Side-chain replacements in a nanobody modelled against an RCK C-terminal domain-containing protein

A lone aspartate, set in a short loop between a proline and a phenylalanine, is the only acidic residue in the site examined here. The loop leads into a largely hydrophobic β-strand, and a mostly polar helix completes the surface. The target is an RCK C-terminal domain-containing protein from Verrucomicrobiota, possibly a single domain of it, and the binder is a nanobody (VHH) of 124 residues. All structures and effects described here are computed, and none rests on a binding measurement.

Target sequence: MNSRLISQRINSDPSPFVIRLSDGTRVRVAHPDFVAVSPGQVLVMGRNESVTKIDTLHIVAIEEPRRRKAKA

Starting nanobody sequence: DVQLVESGGGLVHPGGSLRLSCAASGRTSSIRVMGWFRQAPGKDREFVAAISWSVGFTYYADSVQGRFTISRDNDKNSVYLQMNSLKPEDTAVYYCAASSAGGLSFLPEFYAYWGRGTQVTVSS

Backbone model:
């Protein structure tokens, strides 16, 4: 995924979202302040100051949280 | 409005060091991210480093990682760029930039406020 799309999302809306990876992993972004976007990586800081480094080649979707779906 | 003023540029030999400063004034409470970009003649403006104002999260371009350090001083509404082990390819006009939106980005279009720039020249 082009990392510009992540930059656009964090700059337009401070609400939470999910980054979905090609292996099915989901990385939750609680607030834009905890994200850094580079050309090839997205870095997400966790509550314990841990940093998850995501290769943008493995990002397949930006998922918005929803209220209308029940768990299957 | 936010106003940004850079200082600390100059001429230095390869291997030398410089420290850039950027002082913010005006509505500084709106700032969420501050950083540095640079532009060499005939090239596009490129990301150098940035720091999150509230969290202190830093990010560096690969070309400067390990040589440059960004820091901030909340009391002075300022950010600094310590540049060590300078190389001729570091020669550029260095711009301070700020964003009122959260999240660090390498893309200049996500920064609303810019300084006028300070020249750094690394020459043997």
């Amino acid at each position: 995924m082009n990392s510009r799309l992540i930059s656009q999302r964090i700059n337009s809306d401070p609400s939470p979202f999910v980054i979905r990876l090609s292996d099915g992993t989901r990385v939750r972004v609680a607030h834009p302040d905890f994200v850094a976007v580079s050309p090839g990586q997205v870095l997400v800081m966790g509550r314990n100051e841990s940093v998850t480094k995501i290769d943008t080649l493995h990002i397949v979707a930006i998922e918005e949280p929803r209220r209308r779906k029940a768990k299957a | 409005d936010v106003q940004l003023v850079e200082s600390g540029g100059g001429l230095v030999h390869p291997g030398g060091s410089l420290r850039l400063s950027c002082a913010a004034s005006g509505r500084t409470s709106s700032i969420r991210v501050m950083g540095w970009f640079r532009q060499a003649p005939g090239k596009d403006r490129e990301f150098v480093a940035a720091i999150s104002w509230s969290v202190g999260f830093t990010y560096y371009a690969d070309s400067v990682q390990g040589r440059f350090t960004i820091s901030r001083d909340n009391d002075k509404n300022s950010v600094y760029l310590q540049m060590n082990s300078l190389k001729p390819e570091d020669t550029a006009v260095y711009y301070c930039a700020a964003s009122s939106a959260g999240g660090l980005s390498f893309l200049p279009e996500f920064y609303a406020y810019w300084g006028r720039g300070t020249q750094v020249t690394v020459s043997s």

Residues are numbered sequentially along each chain, not by an antibody convention. In the starting model, the nanobody's CDR2 covers target Asp33 and a hydrophobic patch formed by Phe34, Val35, Ala36, Leu43 and Met45. CDR3 runs along the target strand at Val35 and Val37 and also meets the helix from Arg4 to Asn11. Each design makes one replacement in the template, meaning the best design up to that point, and is judged against it.

Design 1. Gly102Arg, in CDR3, is predicted to impair binding. The glycine only grazes target Ile10, Pro32 and Asp33, where the helix and the loop come together. An arginine might be expected to pair with Asp33, but the variant yields no reliable model of the complex. The position may lack room for a side chain, or may need a backbone conformation that glycine adopts most easily. The starting nanobody remains the template.

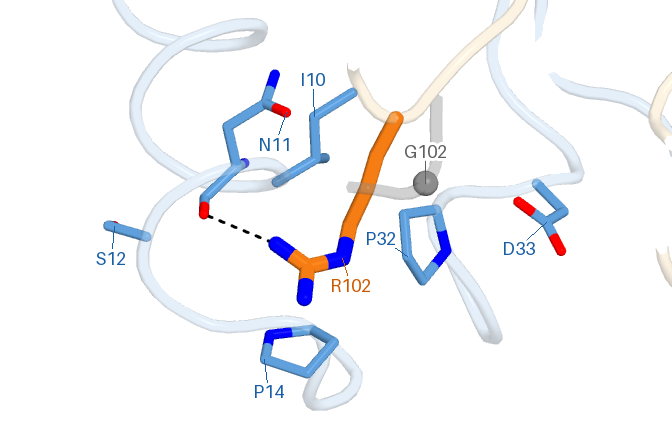
Gly102Arg near target Ile10, Pro32 and Asp33, with the old side chain in gray, the new one in orange and target residues in blue. These views use one predicted model apiece and draw its polar contacts as dashes; only those that persist from model to model count as bonds in the text.

Design 2. With Phe106Trp, predicted binding is essentially unchanged. This CDR3 residue hydrogen-bonds through its backbone to the backbone of target Val37, and its ring rests against Ser38 and Pro39. Tryptophan keeps all of these contacts. The larger ring apparently fits without finding anything further to grip, and the template keeps phenylalanine.

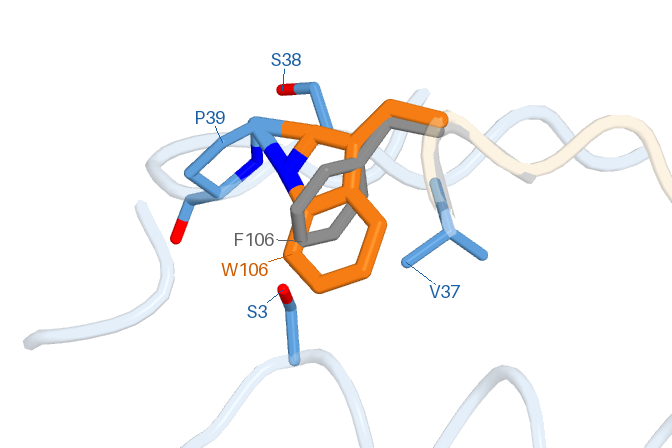
Phe106Trp beside target Val37, Ser38 and Pro39.

Design 3. Tyr59Asp, in CDR2, makes little difference to predicted binding. The tyrosine lies against target Ala36, Ser38 and Leu43 and forms a hydrogen bond with Ser38. Aspartate still touches Ala36 and still bonds to Ser38, but gives up the rest of the packing. This suggests that the aromatic ring adds little at this edge of the hydrophobic patch. The replacement is not carried forward.

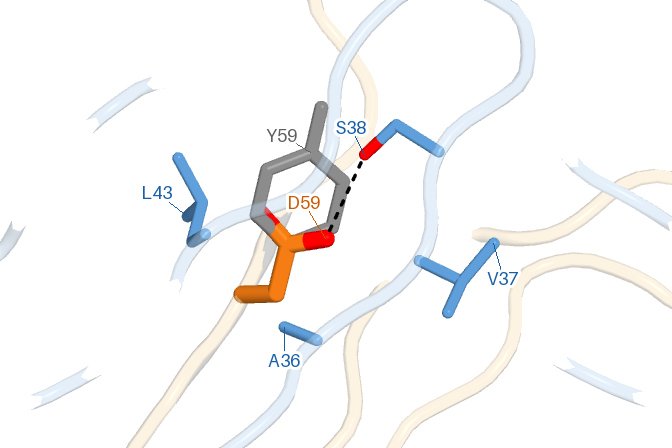
Tyr59Asp with target Ala36, Ser38 and Leu43.

Design 4. Leu107Asn leaves predicted binding about where it was. In the template, this CDR3 leucine leans on Arg4 of the target helix, whereas the polar asparagine hardly reaches it. A contact with a long, flexible arginine side chain is often worth little, which may be why its weakening goes unnoticed. Leucine stays.

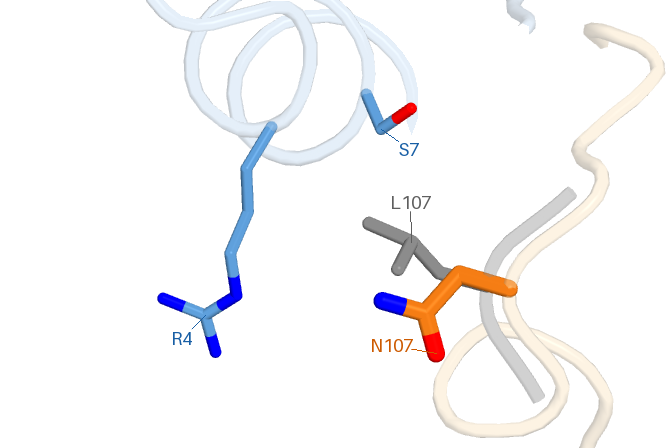
Leu107Asn near target Arg4 and Ser7.

Design 5. Gly102Glu is predicted to impair binding severely. The glycine's light contact with target Ile10, Pro32 and Asp33 gives way to a complex that cannot be modelled with confidence. Repulsion between glutamate and Asp33 could contribute. However, the positively charged arginine is also unfavorable here, so a shortage of space or a need for glycine's flexibility is the more general inference. The template is unchanged.

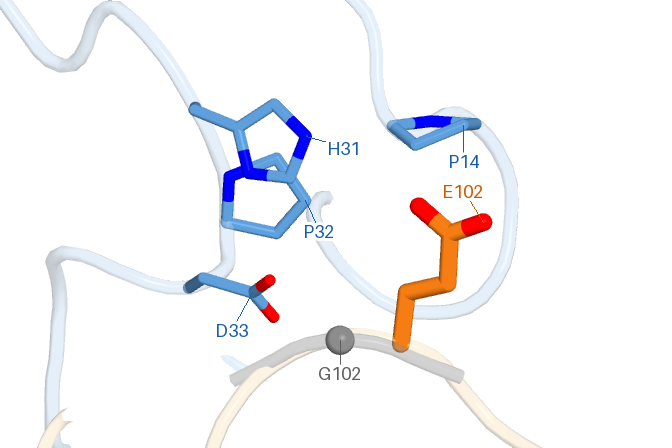
Gly102Glu next to target His31, Pro32 and Asp33.

Design 6. For Gly102Ala, the prediction is impaired binding. Alanine adds only a methyl group beside target Pro32 and Asp33 and carries no charge, yet the nanobody again has no well-defined placement. Neither charge nor great bulk is therefore needed for the penalty, which points to a very tight fit or a backbone shape particular to glycine. Gly102 is retained.

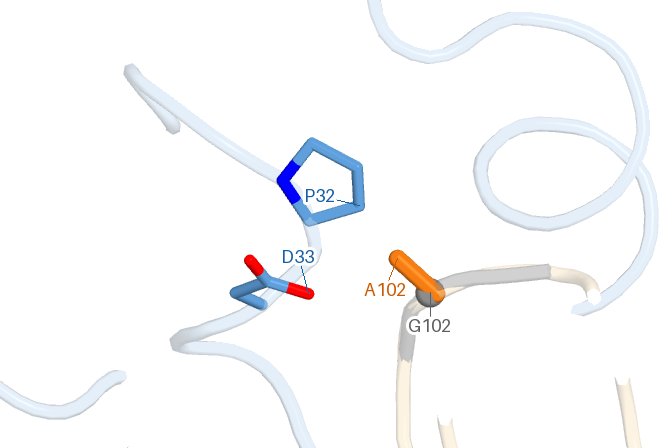
Gly102Ala beside target Pro32 and Asp33.

Design 7. Tyr59Pro has no appreciable effect on predicted binding. Proline keeps the contact with target Ala36 but loses those with Ser38 and Leu43, including the hydrogen bond to Ser38. Elsewhere, nanobody Phe106 no longer rests on target Pro39. The hydrogen bond that aspartate preserves at this position thus seems dispensable too. With nothing gained, the template keeps tyrosine.

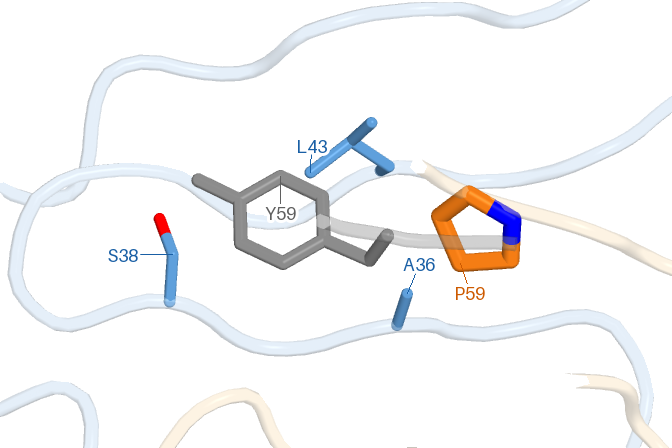
Tyr59Pro with target Ala36, Ser38 and Leu43.

Design 8. Ser105Gly, in CDR3, is predicted to impair binding greatly. The serine forms a hydrogen bond with Ser7 of the target helix, while its neighbors in the nanobody, Leu104 and Phe106, pair with the target strand. With glycine, no dependable binding arrangement emerges. Removing the side chain probably costs the link to the helix and may also loosen a segment that needs to lie in register with the strand. The replacement is discarded.

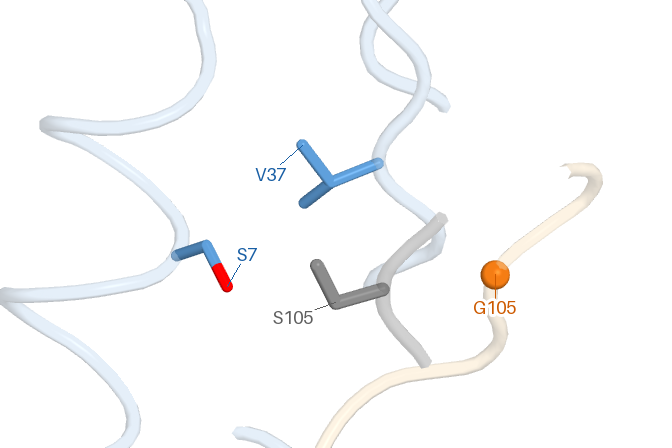
Ser105Gly near target Ser7 and Val37.

Design 9. Ser105Thr is predicted to improve binding. Threonine keeps a hydroxyl group and the hydrogen bond to target Ser7, so the contacts alone do not explain the gain. Its branched side chain favors an extended backbone and could steady this stretch of CDR3, an interpretation consistent with the large loss on going to flexible glycine. This design becomes the template.

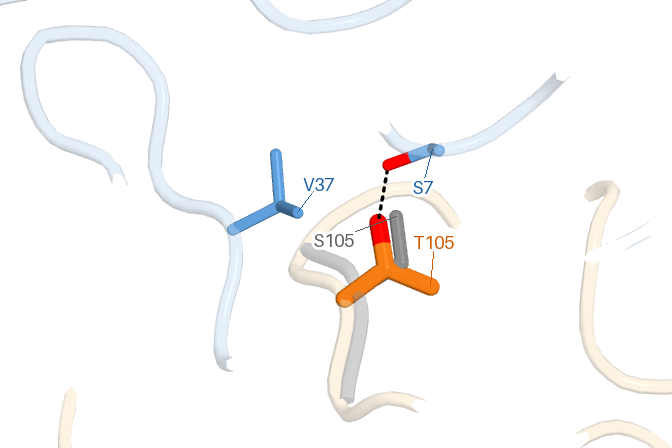
Ser105Thr near target Ser7 and Val37.

Design 10. Phe110Glu, in CDR3, is predicted to impair binding sharply. The phenylalanine ring lies across target Ser7, Gln8 and Asn11, covering one face of the helix. The glutamate variant cannot be placed reliably, even though target Arg4 is nearby as a possible partner for its charge. Polar as these helix residues are, they appear to be better served by a broad nonpolar surface than by a carboxylate that prefers water. The template keeps Phe110.

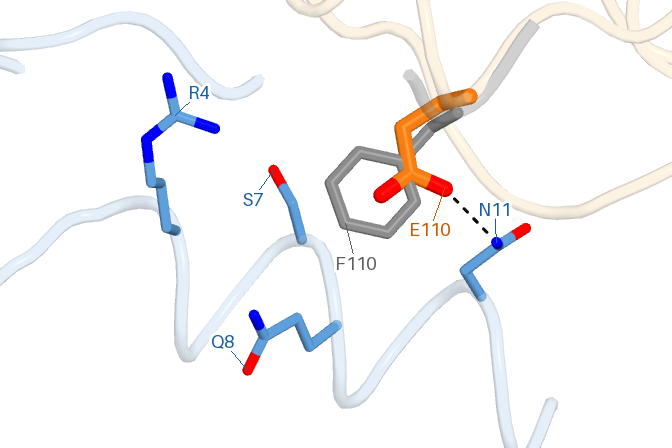
Phe110Glu facing target Arg4, Ser7, Gln8 and Asn11.

Design 11. After Arg32Gln, in CDR1, predicted binding is much the same. In the current template, nanobody Arg32 forms a salt bridge with target Asp33, whereas glutamine makes only a glancing contact there. The ion pair seems to contribute little, perhaps because water competes well for both charges. Arginine is retained.

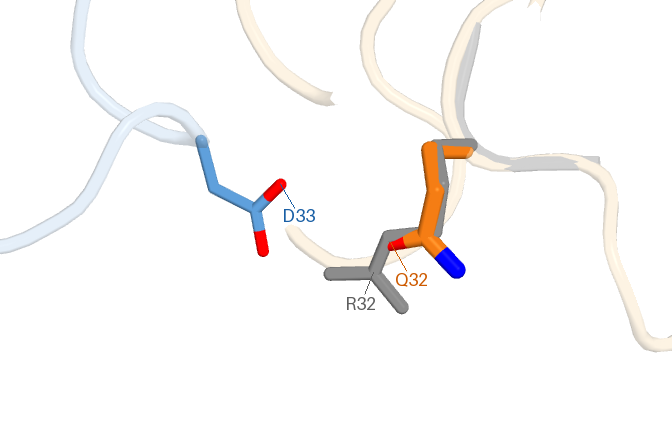
Arg32Gln in the nanobody, opposite target Asp33.

Design 12. Leu104Thr is predicted to impair binding. The backbone of this CDR3 leucine hydrogen-bonds to the backbones of target Val35 and Val37, and the residue packs against Ala36. Threonine preserves these contacts, and nanobody Arg32 even gains a hydrogen bond to target His31, so the contact pattern does not account for the loss. A plausible cause is that a smaller, more polar side chain covers the hydrophobic strand less well. Leu104 stays in the template.

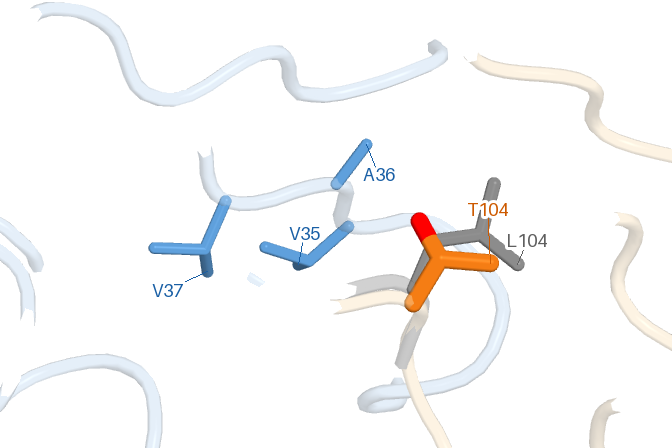
Leu104Thr along target Val35, Ala36 and Val37.

Design 13. With Gly103Val, binding is predicted to be impaired. The glycine in CDR3 forms a main-chain hydrogen bond with target Pro32. Valine instead presses against Ser7, Ile10 and Asn11 of the helix. The bond to Pro32 disappears, as does the backbone bond between nanobody Leu104 and target Val35. The added side chain appears to pry CDR3 away from the loop and strand, and the new packing does not make up for it. The replacement is not kept.

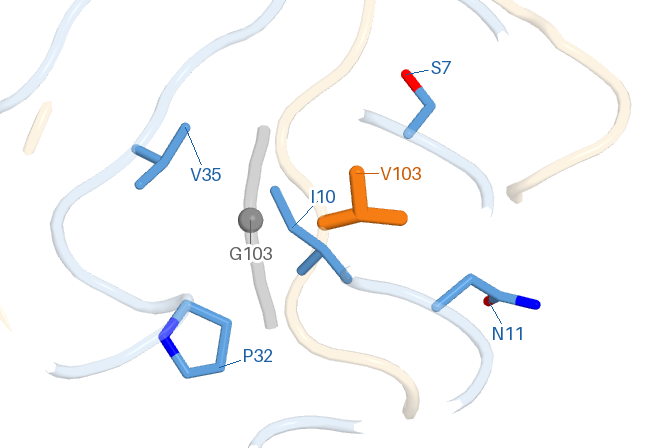
Gly103Val among target Ser7, Ile10, Asn11, Pro32 and Val35.

Design 14. Gly102Gln is predicted to impair binding markedly. As with the other replacements of this glycine beside target Pro32 and Asp33, the complex has no trustworthy model. Glutamine resembles glutamate in size but is neutral, so repulsion from Asp33 is not required for a large loss. Small, large, charged and neutral side chains are all unfavorable, suggesting a need for glycine itself, although their differing severity remains unexplained. The template is unchanged.

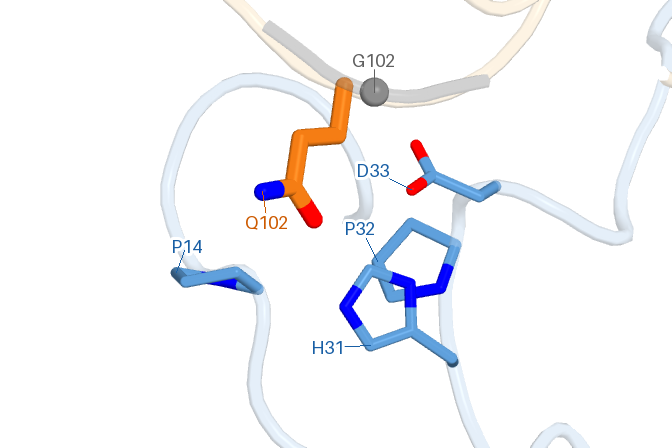
Gly102Gln next to target His31, Pro32 and Asp33.

Design 15. Trp53Arg, in CDR2, is predicted to improve binding. Neither the tryptophan nor the arginine makes a persistent contact with the target, so direct contacts offer no explanation. The effect may be indirect, for example through the shape of the loop that carries nanobody Ser54, Val55 and Phe57, but this is conjecture. The design becomes the template, which now contains Trp53Arg/Ser105Thr.

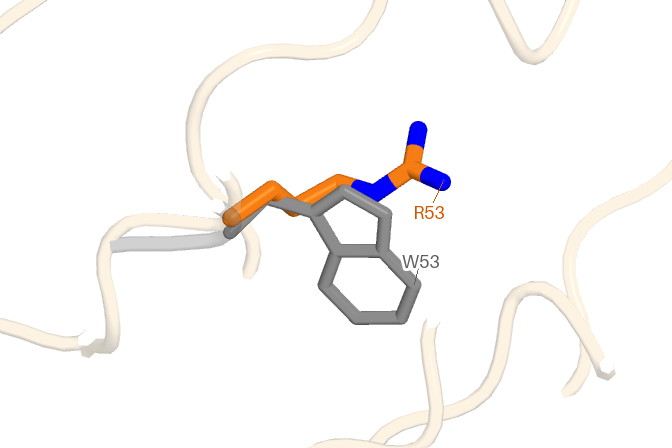
Trp53Arg, with no target residue close enough to be drawn.

Design 16. For Gly103Tyr, the prediction is severely impaired binding. The glycine's backbone bond to target Pro32 holds it close to the surface, and the tyrosine variant has no convincing bound arrangement at all. Valine already disturbs the backbone pairing from this position, and the greater penalty for a larger side chain fits a narrow space between the target's helix and loop. Gly103 is retained.

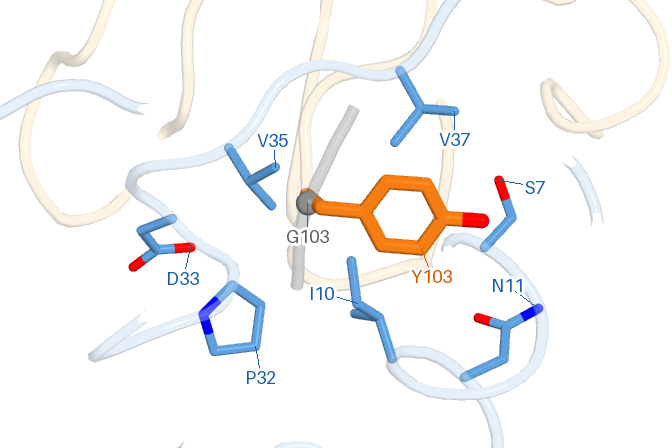
Gly103Tyr among target Ser7, Ile10, Asn11, Pro32 and Val35.

Design 17. Ser99Arg, near the start of CDR3, is predicted to improve binding. The short serine scarcely touches target Asn11, whereas arginine reaches it and forms a hydrogen bond. A long side chain rich in hydrogen-bond donors suits the amide of an asparagine, and this added link to the helix probably underlies the gain. The replacement joins the template.

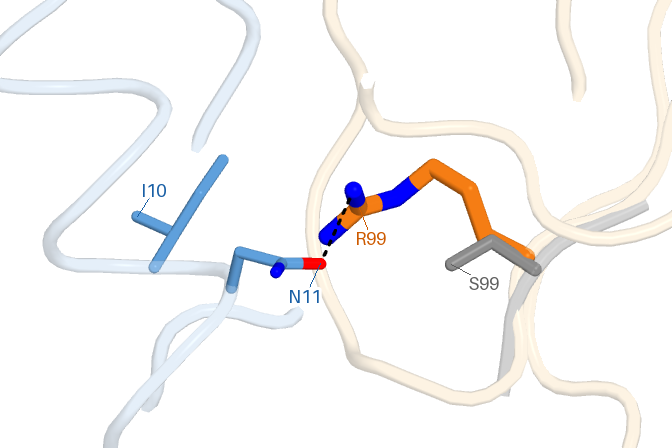
Ser99Arg near target Ile10 and Asn11.

Design 18. Tyr59Asn is neutral for predicted binding. Like aspartate, asparagine keeps the contact with target Ala36 and the hydrogen bond to Ser38 while losing the packing against Ser38 and Leu43. Taken with the proline variant, this implies that the position needs neither an aromatic ring nor a particular polar group. The template keeps tyrosine.

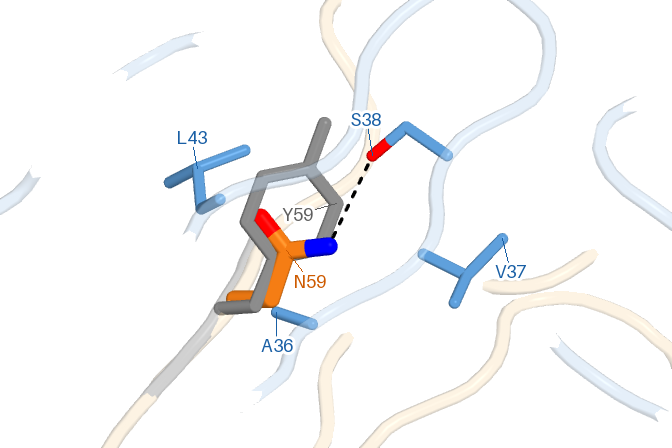
Tyr59Asn with target Ala36, Ser38 and Leu43.

The best design overall is design 17, which carries Trp53Arg/Ser99Arg/Ser105Thr. It is predicted to bind far better than the starting nanobody, and its interface is modelled with confidence.

Final nanobody sequence: DVQLVESGGGLVHPGGSLRLSCAASGRTSSIRVMGWFRQAPGKDREFVAAISRSVGFTYYADSVQGRFTISRDNDKNSVYLQMNSLKPEDTAVYYCAARSAGGLTFLPEFYAYWGRGTQVTVSS

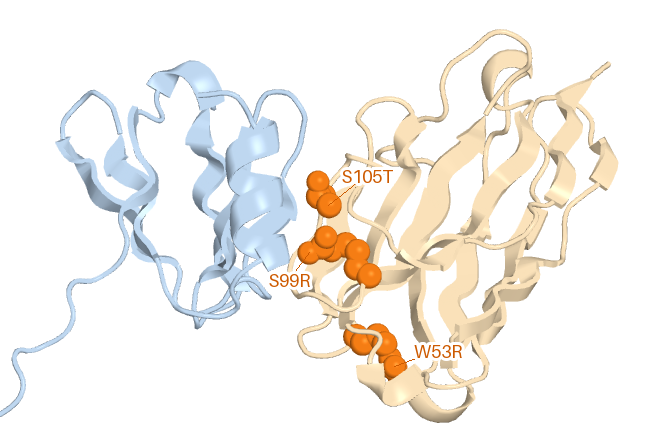
The final complex, with the target in pale blue, the nanobody in pale orange and the side chains of Trp53Arg/Ser99Arg/Ser105Thr as orange spheres.

For this target, the predictions favor a CDR3 that lies close against the loop and strand, pairing backbone to backbone with target Pro32, Val35 and Val37. That fit is best served by glycine at nanobody positions 102 and 103 and by leucine rather than threonine at 104. Toward the target helix, the predictions favor a hydroxyl group at 105 for Ser7, with threonine preferred to serine, a long donor such as arginine at 99 for Asn11, and the ring of Phe110 across Ser7, Gln8 and Asn11. Arginine is also preferred to tryptophan at 53, for reasons the contacts do not reveal.

In the final model, nanobody Val55 and Phe57 cover the hydrophobic patch around target Phe34 and Met45, Ser54 bonds to target Asp33, and Glu109 pairs with target Arg4, although no replacement tests their importance. Nanobody positions 32, 59 and 107 tolerate the replacements tried, and 106 accepts either phenylalanine or tryptophan. The changes the predictions disfavor are adding a side chain at 102 or 103, removing the one at 105, and exchanging the nonpolar residues at 104 and 110 for small polar or acidic ones, respectively.